Designing a minibinder against a hydrogenase maturation protease

The target, a hydrogenase maturation protease from the PVC group: MGHWPLDIETPKPLLVYGYGNPGRQDDGVGVALAEELEAWARAEGVEGVVFDTNYQLNAEDALAVAEARAVVFIDAAAEGAEPFEFRRLKPRGEIAFSTHAMSPESVLALAEELYGATPPAWLLAIRGHSWEPNEPATPAALAHLAAAAAFLRKWIRPPRSGSAESGAPGHPCEALRPGPDGGDHCRRERE

The starting 65-residue binder: MIKFKSKKARRKFLRQVVLKRLIEKKYPKLSEKNQERIRELAKKLGDNGYDYIMEQIEKFKKEEQ

Modelled complex:
Amino acid sequence: MGHWPLDIETPKPLLVYGYGNPGRQDDGVGVALAEELEAWARAEGVEGVVFDTNYQLNAEDALAVAEARAVVFIDAAAEGAEPFEFRRLKPRGEIAFSTHAMSPESVLALAEELYGATPPAWLLAIRGHSWEPNEPATPAALAHLAAAAAFLRKWIRPPRSGSAESGAPGHPCEALRPGPDGGDHCRRERE
Amino acid sequence: MIKFKSKKARRKFLRQVVLKRLIEKKYPKLSEKNQERIRELAKKLGDNGYDYIMEQIEKFKKEEQ
Repeated sequence: MGHWPLDIETPKPLLVYGYGNPGRQDDGVGVALAEELEAWARAEGVEGVVFDTNYQLNAEDALAVAEARAVVFIDAAAEGAEPFEFRRLKPRGEIAFSTHAMSPESVLALAEELYGATPPAWLLAIRGHSWEPNEPATPAALAHLAAAAAFLRKWIRPPRSGSAESGAPGHPCEALRPGPDGGDHCRRERE
Repeated sequence: MIKFKSKKARRKFLRQVVLKRLIEKKYPKLSEKNQERIRELAKKLGDNGYDYIMEQIEKFKKEEQ
């Protein structure tokens, strides 16, 4: 029970949003990671983070984005770096509105358009390998999921006592890339 | 503070909130009648009906010019 009377101005939360179709094998790992992190945050008493999942992103997600101090979207990718890619996003309002899923950039653009909100946002794209209906995730995708989970736990709750005024939620070094050949500048592994 | 019986119910409510904001911000000249027609269409469409809603908004906007 947060001290509402003593904490009159509650900071906006970090939003962690996993999306994808759990019924399509590896396309479910973004949802699975968000659910795993939610259980972890609850078990460890991690504050200031809210979790959401859906099979896709929709226009109504723009409100949650607008109310967040920062956003991490999590999905699966058929191509790209293993075990996962972690990259900064920008709002892109003219990319596409369609009857299909909105991209995370489109949701960010809508949040900016409707609410003037531009929280910093990232995509964590877990590398997937197979997309068959009603099959369990591949062992490779599960290994990538585990690597992404370890990364995001540190990113959300870094072991250092931060006094940073720059206020990026999670890892103090936003430029760190967890890709297989990326430089390891931040002390993620050493902490 | 609004409590919801399910995630699906929460998303339906938020869709209406966001659509109302969209009309207010982007289409303030649209008549109240047509704003209500758009909101009613949104209730009937499933997920990802957004393109059709946007087409109807533009259609009504042209009709009112």

The site on the target has an acidic patch (D52, E60, D61, E67), a largely hydrophobic surface (A59, L63, L110, L114, Y115) bordered by E113, and a loop carrying I95, F97, T99 and H100. The binder meets it with helices 1 and 3.

All structures here are models, and every verdict on binding is computed rather than measured. Each variant is made from the baseline, the best design so far, and its changes carry forward only if it becomes the new baseline.

Would swapping the baseline for the R11→Q/V17→Y/D47→W variant improve the design? Binder R11 forms salt bridges with the target's D52 and D61, hydrogen-bonds to Y17 and the T53 backbone, and rests on N54. Binder V17 grazes target L63 and Y115, while binder D47 has no lasting contact.

Prediction: No, a large setback. The variant cannot be placed reliably on the target. Losing arginine's charge in the acidic patch is a plausible cause, though either new aromatic could contribute.

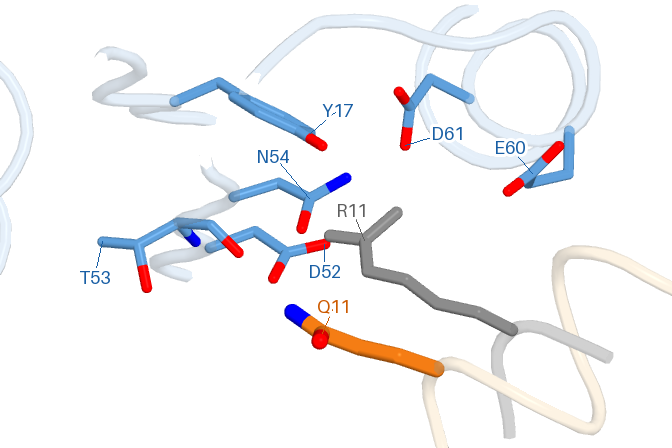
R11→Q near target Y17, D52 and D61, with the variant laid onto the earlier pose, the old side chain gray, the new one orange and target residues blue. Each close-up shows one of several predicted models, with close polar atoms joined by dashes; only those that persist from model to model count as bonds in the text.

Which label fits K26→Y: beneficial, detrimental or neutral? Binder K26 lies against the target's E113 and forms a salt bridge with it.

Prediction: Detrimental. Y26 touches and hydrogen-bonds to E113, but the pose shifts and binder Y50 leaves target F97. Here a hydrogen bond may be a poor trade for a charge pair.

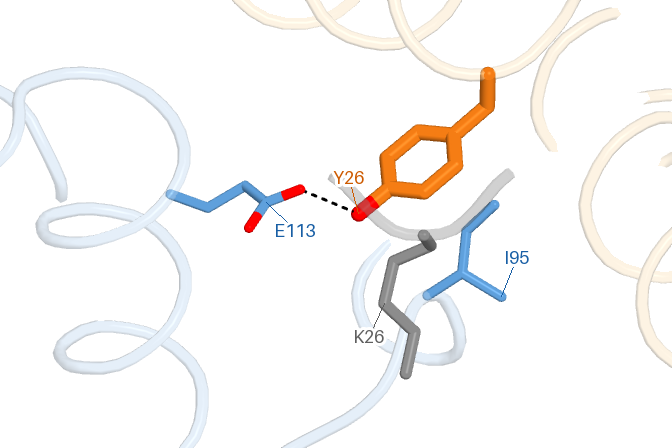
K26→Y near target I95 and E113, with the old binder laid onto the new pose.

May I ask whether L14→R/N48→E/M54→L is bad news for the binder? Binder L14 only brushes target E60 and L63. Binder N48 hydrogen-bonds to target Q56 and touches H100, while binder M54 makes no steady contact.

Prediction: No, it's good news, and this becomes the baseline. In a shifted pose, R14 lies along target L63 and pairs with E67, L54 packs against target F97, and E48 has no regular partner. Binder K26 lets go of target E113. Arginine seems suited to crossing a hydrophobic spot to reach an acid, but credit belongs to the changes as a set.

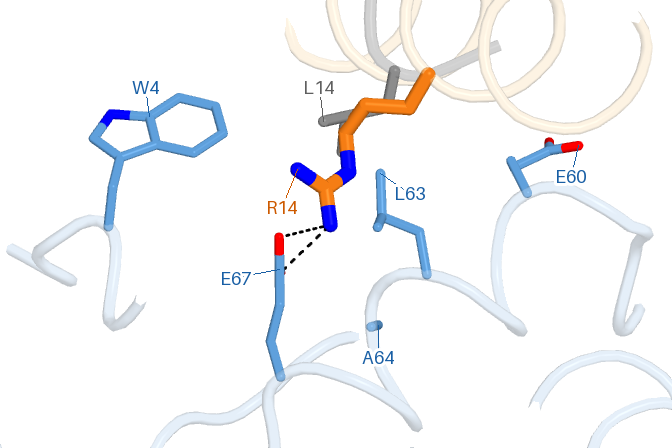
L14→R with target E60, L63, A64 and E67.

Would R11→N/V18→W/E55→I improve on the baseline? Binder R11 engages target Y17, N54, E60 and D61. Binder V18 sits against target A59 and E60, and binder E55 skims target F97.

Prediction: No, a large setback. No trustworthy pose emerges. Asparagine lacks arginine's reach and charge, and tryptophan may be too big for valine's place, but the effects cannot be separated.

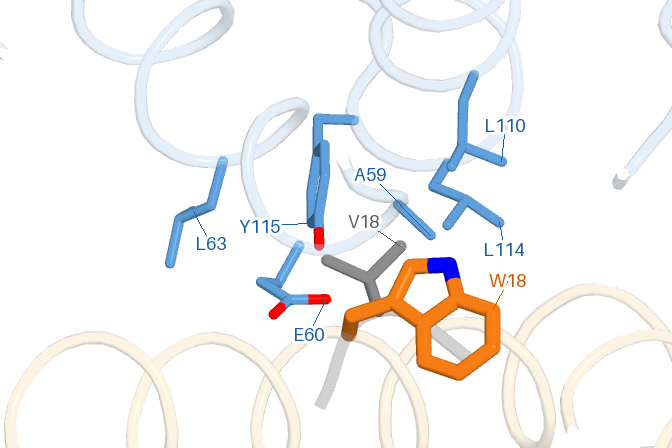
V18→W among target A59, E60, L63 and L114.

Is K26→Y beneficial, detrimental or neutral on this baseline? Binder K26 now hydrogen-bonds to the backbone of target I95.

Prediction: Beneficial, giving a new baseline. Y26 packs against target F97 and E113 and hydrogen-bonds to E113, while binder E58 also reaches F97. The change that hurt earlier probably helps now because there is no salt bridge to sacrifice and the ring can reach an aromatic partner.

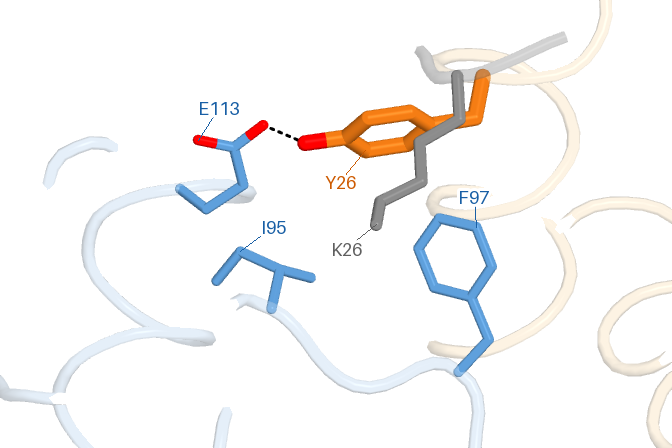
K26→Y with target I95, F97 and E113.

Is L54→M bad news for the binder? Binder L54 rests against the target's F97.

Prediction: Yes, it's bad news. Restoring methionine keeps that contact, though binder V18 loses target L63. The less flexible, branched leucine may fit the ring better.

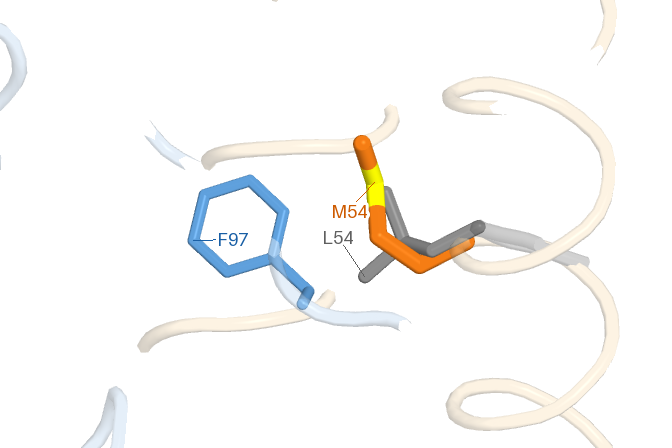
L54→M beside target F97.

Would trading the baseline for R14→M/R15→S/L19→Y be an improvement? Binder R14 touches target L63 and pairs with E67, binder R15 touches and pairs with target E60, and binder L19 grazes target A59.

Prediction: No, a large setback. M14 and S15 both touch target E60, but the salt bridges are gone, and Y19 merely brushes target A59 and T99. Removing positive charges that face an acidic surface is the likeliest explanation.

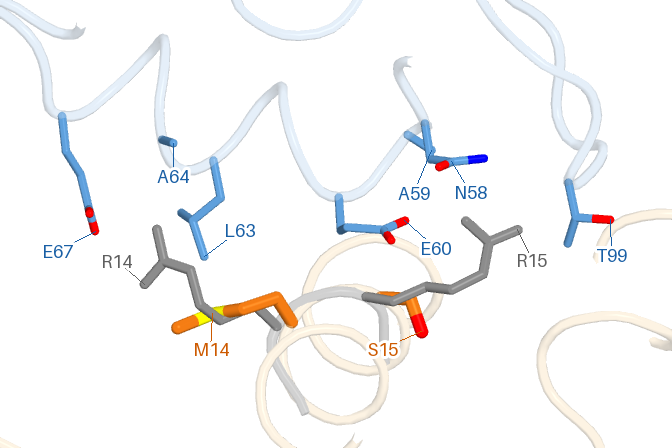
R14→M/R15→S with target E60, L63, E67 and T99.

Which describes V17→F/R21→V: beneficial, detrimental or neutral? Binder V17 lightly touches target L63 and Y115. Binder R21 lies across target L114 and Y115 and hydrogen-bonds to the L114 backbone.

Prediction: Detrimental. F17 adds no firmer contact, and V21 keeps only L114. Valine may be too short to cover this surface, although the phenylalanine could share the blame.

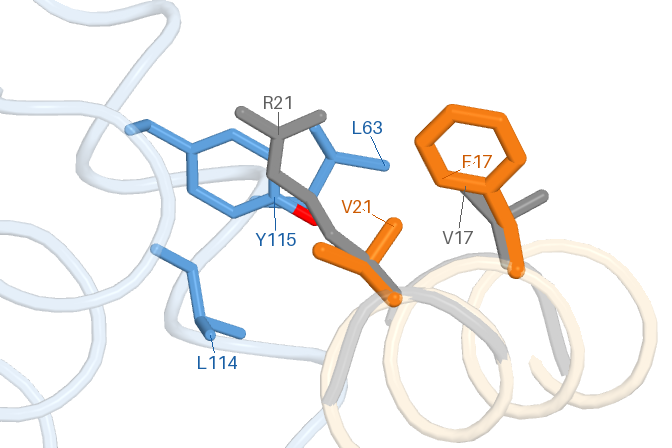
V17→F/R21→V with target L63, L114 and Y115.

Might L19→T be bad news for the binder? Binder L19 has only a glancing contact with target A59.

Prediction: Yes, it's bad news. T19 has no stable contact, and gains elsewhere, such as a salt bridge from binder R10 to target D52, do not compensate. Threonine is less hydrophobic and less helix-friendly than leucine, so it may support helix 1 poorly.

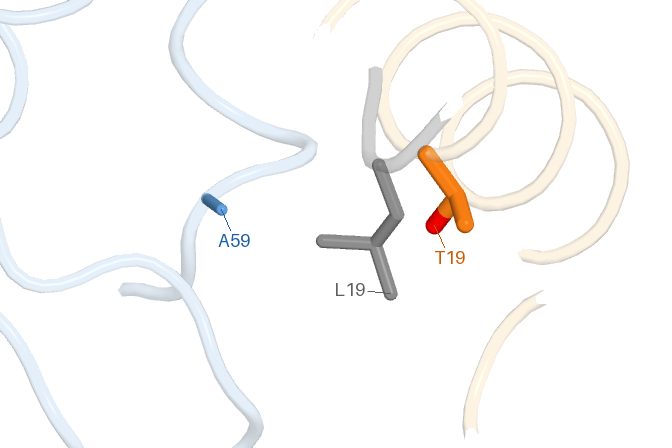
L19→T near target A59.

Would the R21→K/I57→V variant improve on the baseline? Binder R21 covers target L114 and Y115, with a hydrogen bond to the L114 backbone, and binder I57 packs against target F97.

Prediction: Yes, an improvement, and it becomes the baseline. K21 keeps the packing without the hydrogen bond, V57 only grazes F97, and binder D51 gains a hydrogen bond to target H100. A long side chain may be what position 21 needs, but the contacts do not clearly explain the gain or assign it to either change.

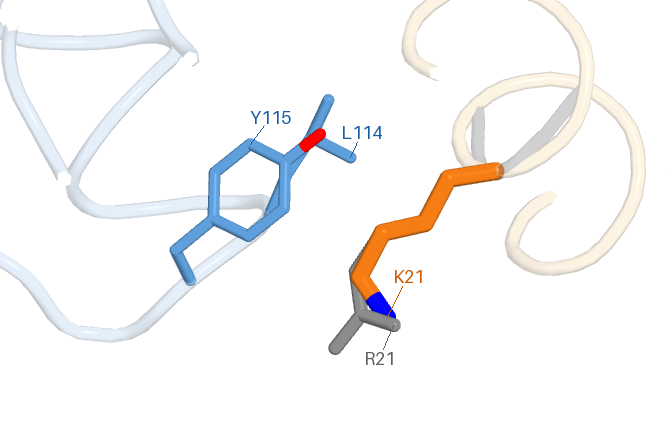
R21→K against target L114 and Y115.

Is K29→D/L41→I beneficial, detrimental or neutral? Neither binder residue, K29 in helix 1 or L41 in helix 2, holds a contact with the target.

Prediction: Strongly detrimental. The replacements make no lasting contact either, yet the pose moves. Binder K7 loses its salt bridge to target D52, which binder R10 and R14 now pair with, and binder R15 loses the target's T99 backbone. The cause is presumably indirect, perhaps altered charge or packing within the binder.

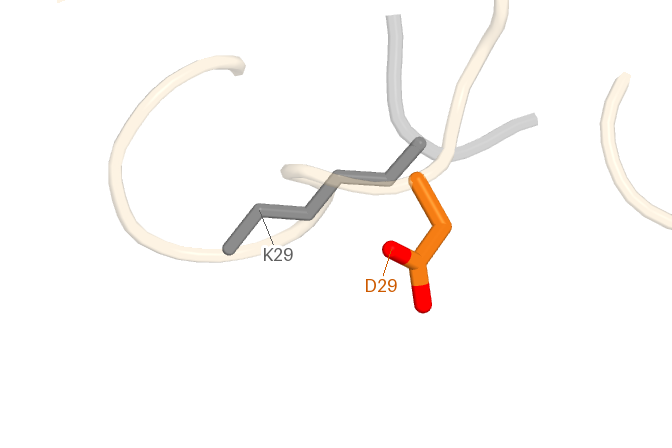
K29→D with the old binder laid onto the new pose and no target residue close enough to draw.

May I ask whether V17→A is bad news? Binder V17 just brushes target L63 and Y115.

Prediction: Yes, very bad news. A17 brushes the same residues, but binder R15 loses its hydrogen bonds to target T99 and H100. Valine's size may help seat the helix, which its own light contacts would not suggest.

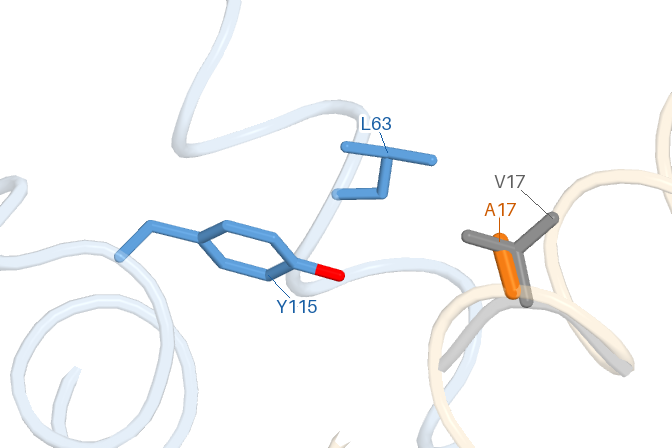
V17→A near target L63 and Y115.

Would replacing the baseline with F13→Y/E36→K/L45→I be a step forward? Binder F13, in helix 1, and E36 and L45, in helix 2, all lack steady target contacts.

Prediction: No, a large setback. The new residues lack them too, and binder R15 again loses its hydrogen bonds to target T99 and H100. Disturbed packing between the binder's helices is one possible cause.

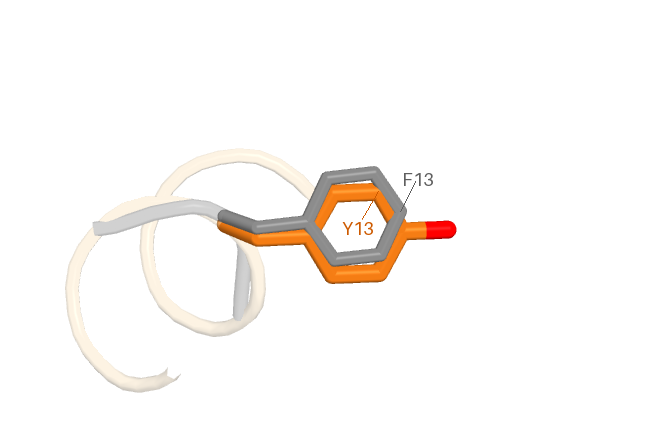
F13→Y, with no target residue near enough to show.

Which label suits V17→A/E36→K: beneficial, detrimental or neutral? Binder V17 skims target L63 and Y115, and binder E36 has no regular target partner.

Prediction: Strongly detrimental. The changed positions contact the target much as before, but the pose shifts, and binder R14 trades target E67 for D52. V17→A was very costly alone, so E36→K need not be responsible.

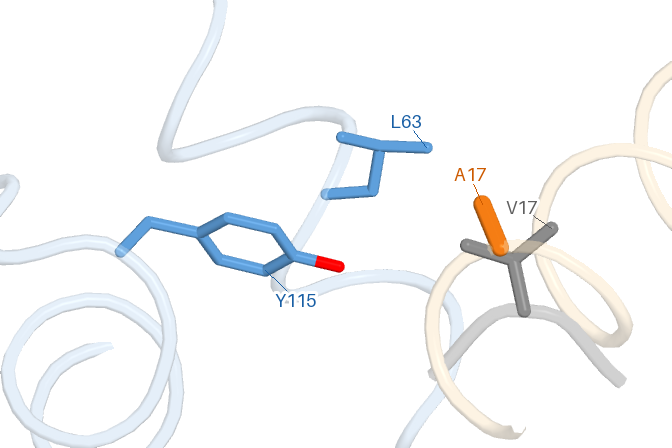
V17→A beside target L63 and Y115.

Is F13→Y/R39→L/L41→I bad news for the binder? None of these binder residues is in sustained contact with the target.

Prediction: Yes, very bad news. The model finds no dependable arrangement of the complex. Interface contacts cannot explain this, and the binder's own fold may be affected.

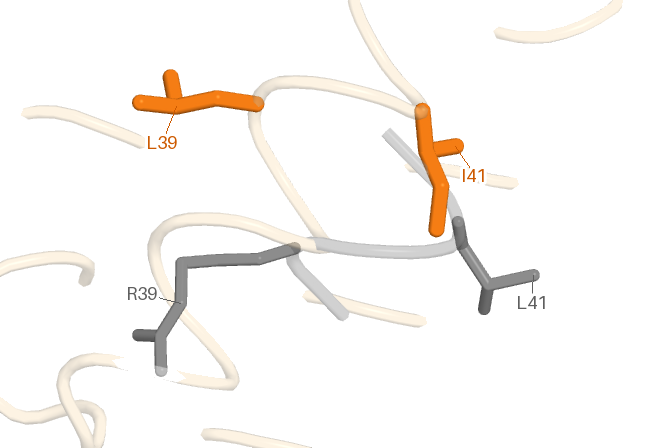
R39→L/L41→I, with no target residue in drawing range.

Would K12→E/F13→Y/V17→A make a better design than the baseline? Binder K12 and F13 have no steady target contacts, and binder V17 grazes target L63 and Y115.

Prediction: No, a setback. In a shifted pose, Y13 reaches target L63, E12 stays free and A17 still only grazes. Binder K7 and R11 lose their salt bridges to target D52 as binder R10 and R14 take it up, and R14 leaves target E67. The loss is smaller than with V17→A alone, perhaps because the tyrosine partly compensates.

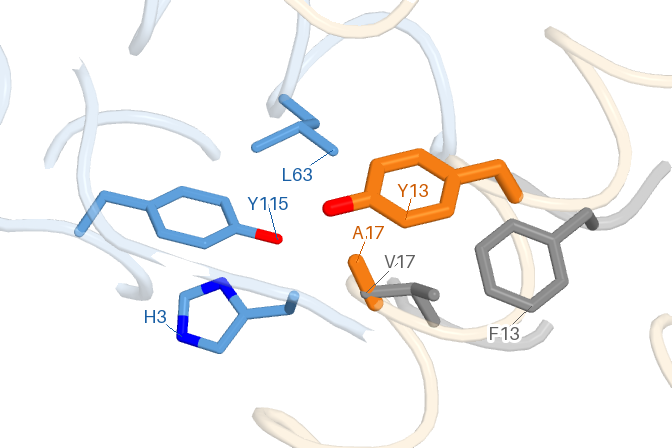
F13→Y/V17→A with target H3, L63 and Y115.

Is K3→T beneficial, detrimental or neutral? Binder K3 sits in a loop, without a lasting target contact.

Prediction: Neutral, so the baseline stays. T3 has no such contact either, and this position probably lies too far from the interface to matter much.

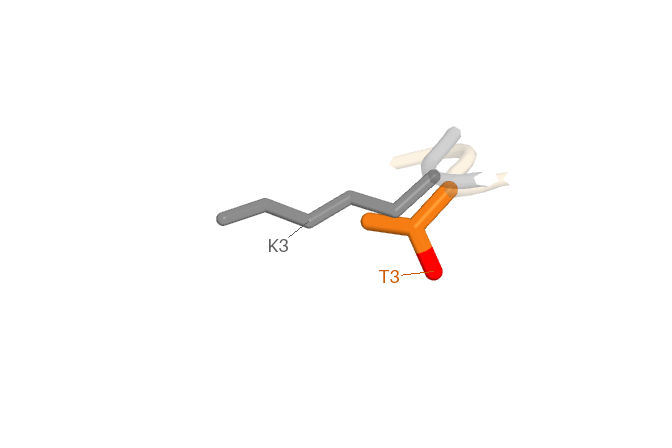
K3→T, with no target residue close enough to appear.

Could K21→W/K25→E/D51→N be bad news for the binder? Binder K21 covers target L114 and Y115. Binder K25 touches target E113, pairs with its charge and hydrogen-bonds to its backbone, while binder D51 hydrogen-bonds to target H100.

Prediction: Yes, very bad news. No credible pose is found. Glutamate at 25 would likely repel target E113, and tryptophan may crowd the surface, but no change is isolated.

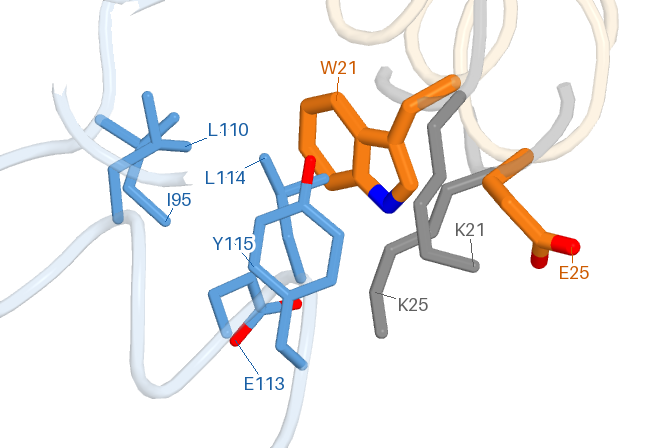
K21→W/K25→E with target L110, E113, L114 and Y115.

The best design overall carries L14→R/R21→K/K26→Y/N48→E/M54→L/I57→V. It is predicted to be far better than the start, with a confidently modelled interface.

Its sequence: MIKFKSKKARRKFRRQVVLKKLIEKYYPKLSEKNQERIRELAKKLGDEGYDYILEQVEKFKKEEQ

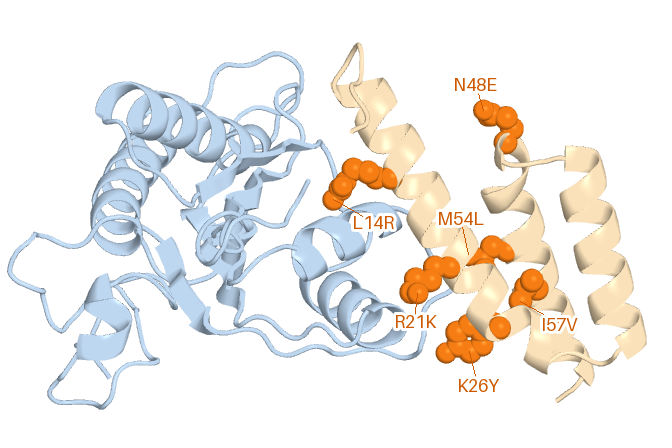
The final complex, with the target pale blue, the binder pale orange and side chains that differ from the start as orange spheres.

What does this target want from a binder? The predictions favor long, positive side chains along helix 1 facing the target's acids: K7 at D52, R11 at D52 and D61, R14 at E67, R15 at E60 and K25 at E113. Binder R15 also hydrogen-bonds to the target's T99 and H100.

They favor hydrophobic contact alongside those charges, with binder V18 on target A59, L19 on target T99, L22 on target L110 and L114, and the long chain of K21 across target L114 and Y115. Target F97 is best served by leucine at binder position 54 and, where the pose lets it reach, tyrosine at 26, with binder E58 and K61 packing there too.

The predictions disfavor alanine at binder position 17, threonine at 19 and methionine at 54. Variants that neutralize the interface arginines, put an acid opposite target E113 or add tryptophan also fare badly, though always with other changes present. Distance from the target is no guarantee of safety, since every variant that alters helix 2 is predicted to be far worse.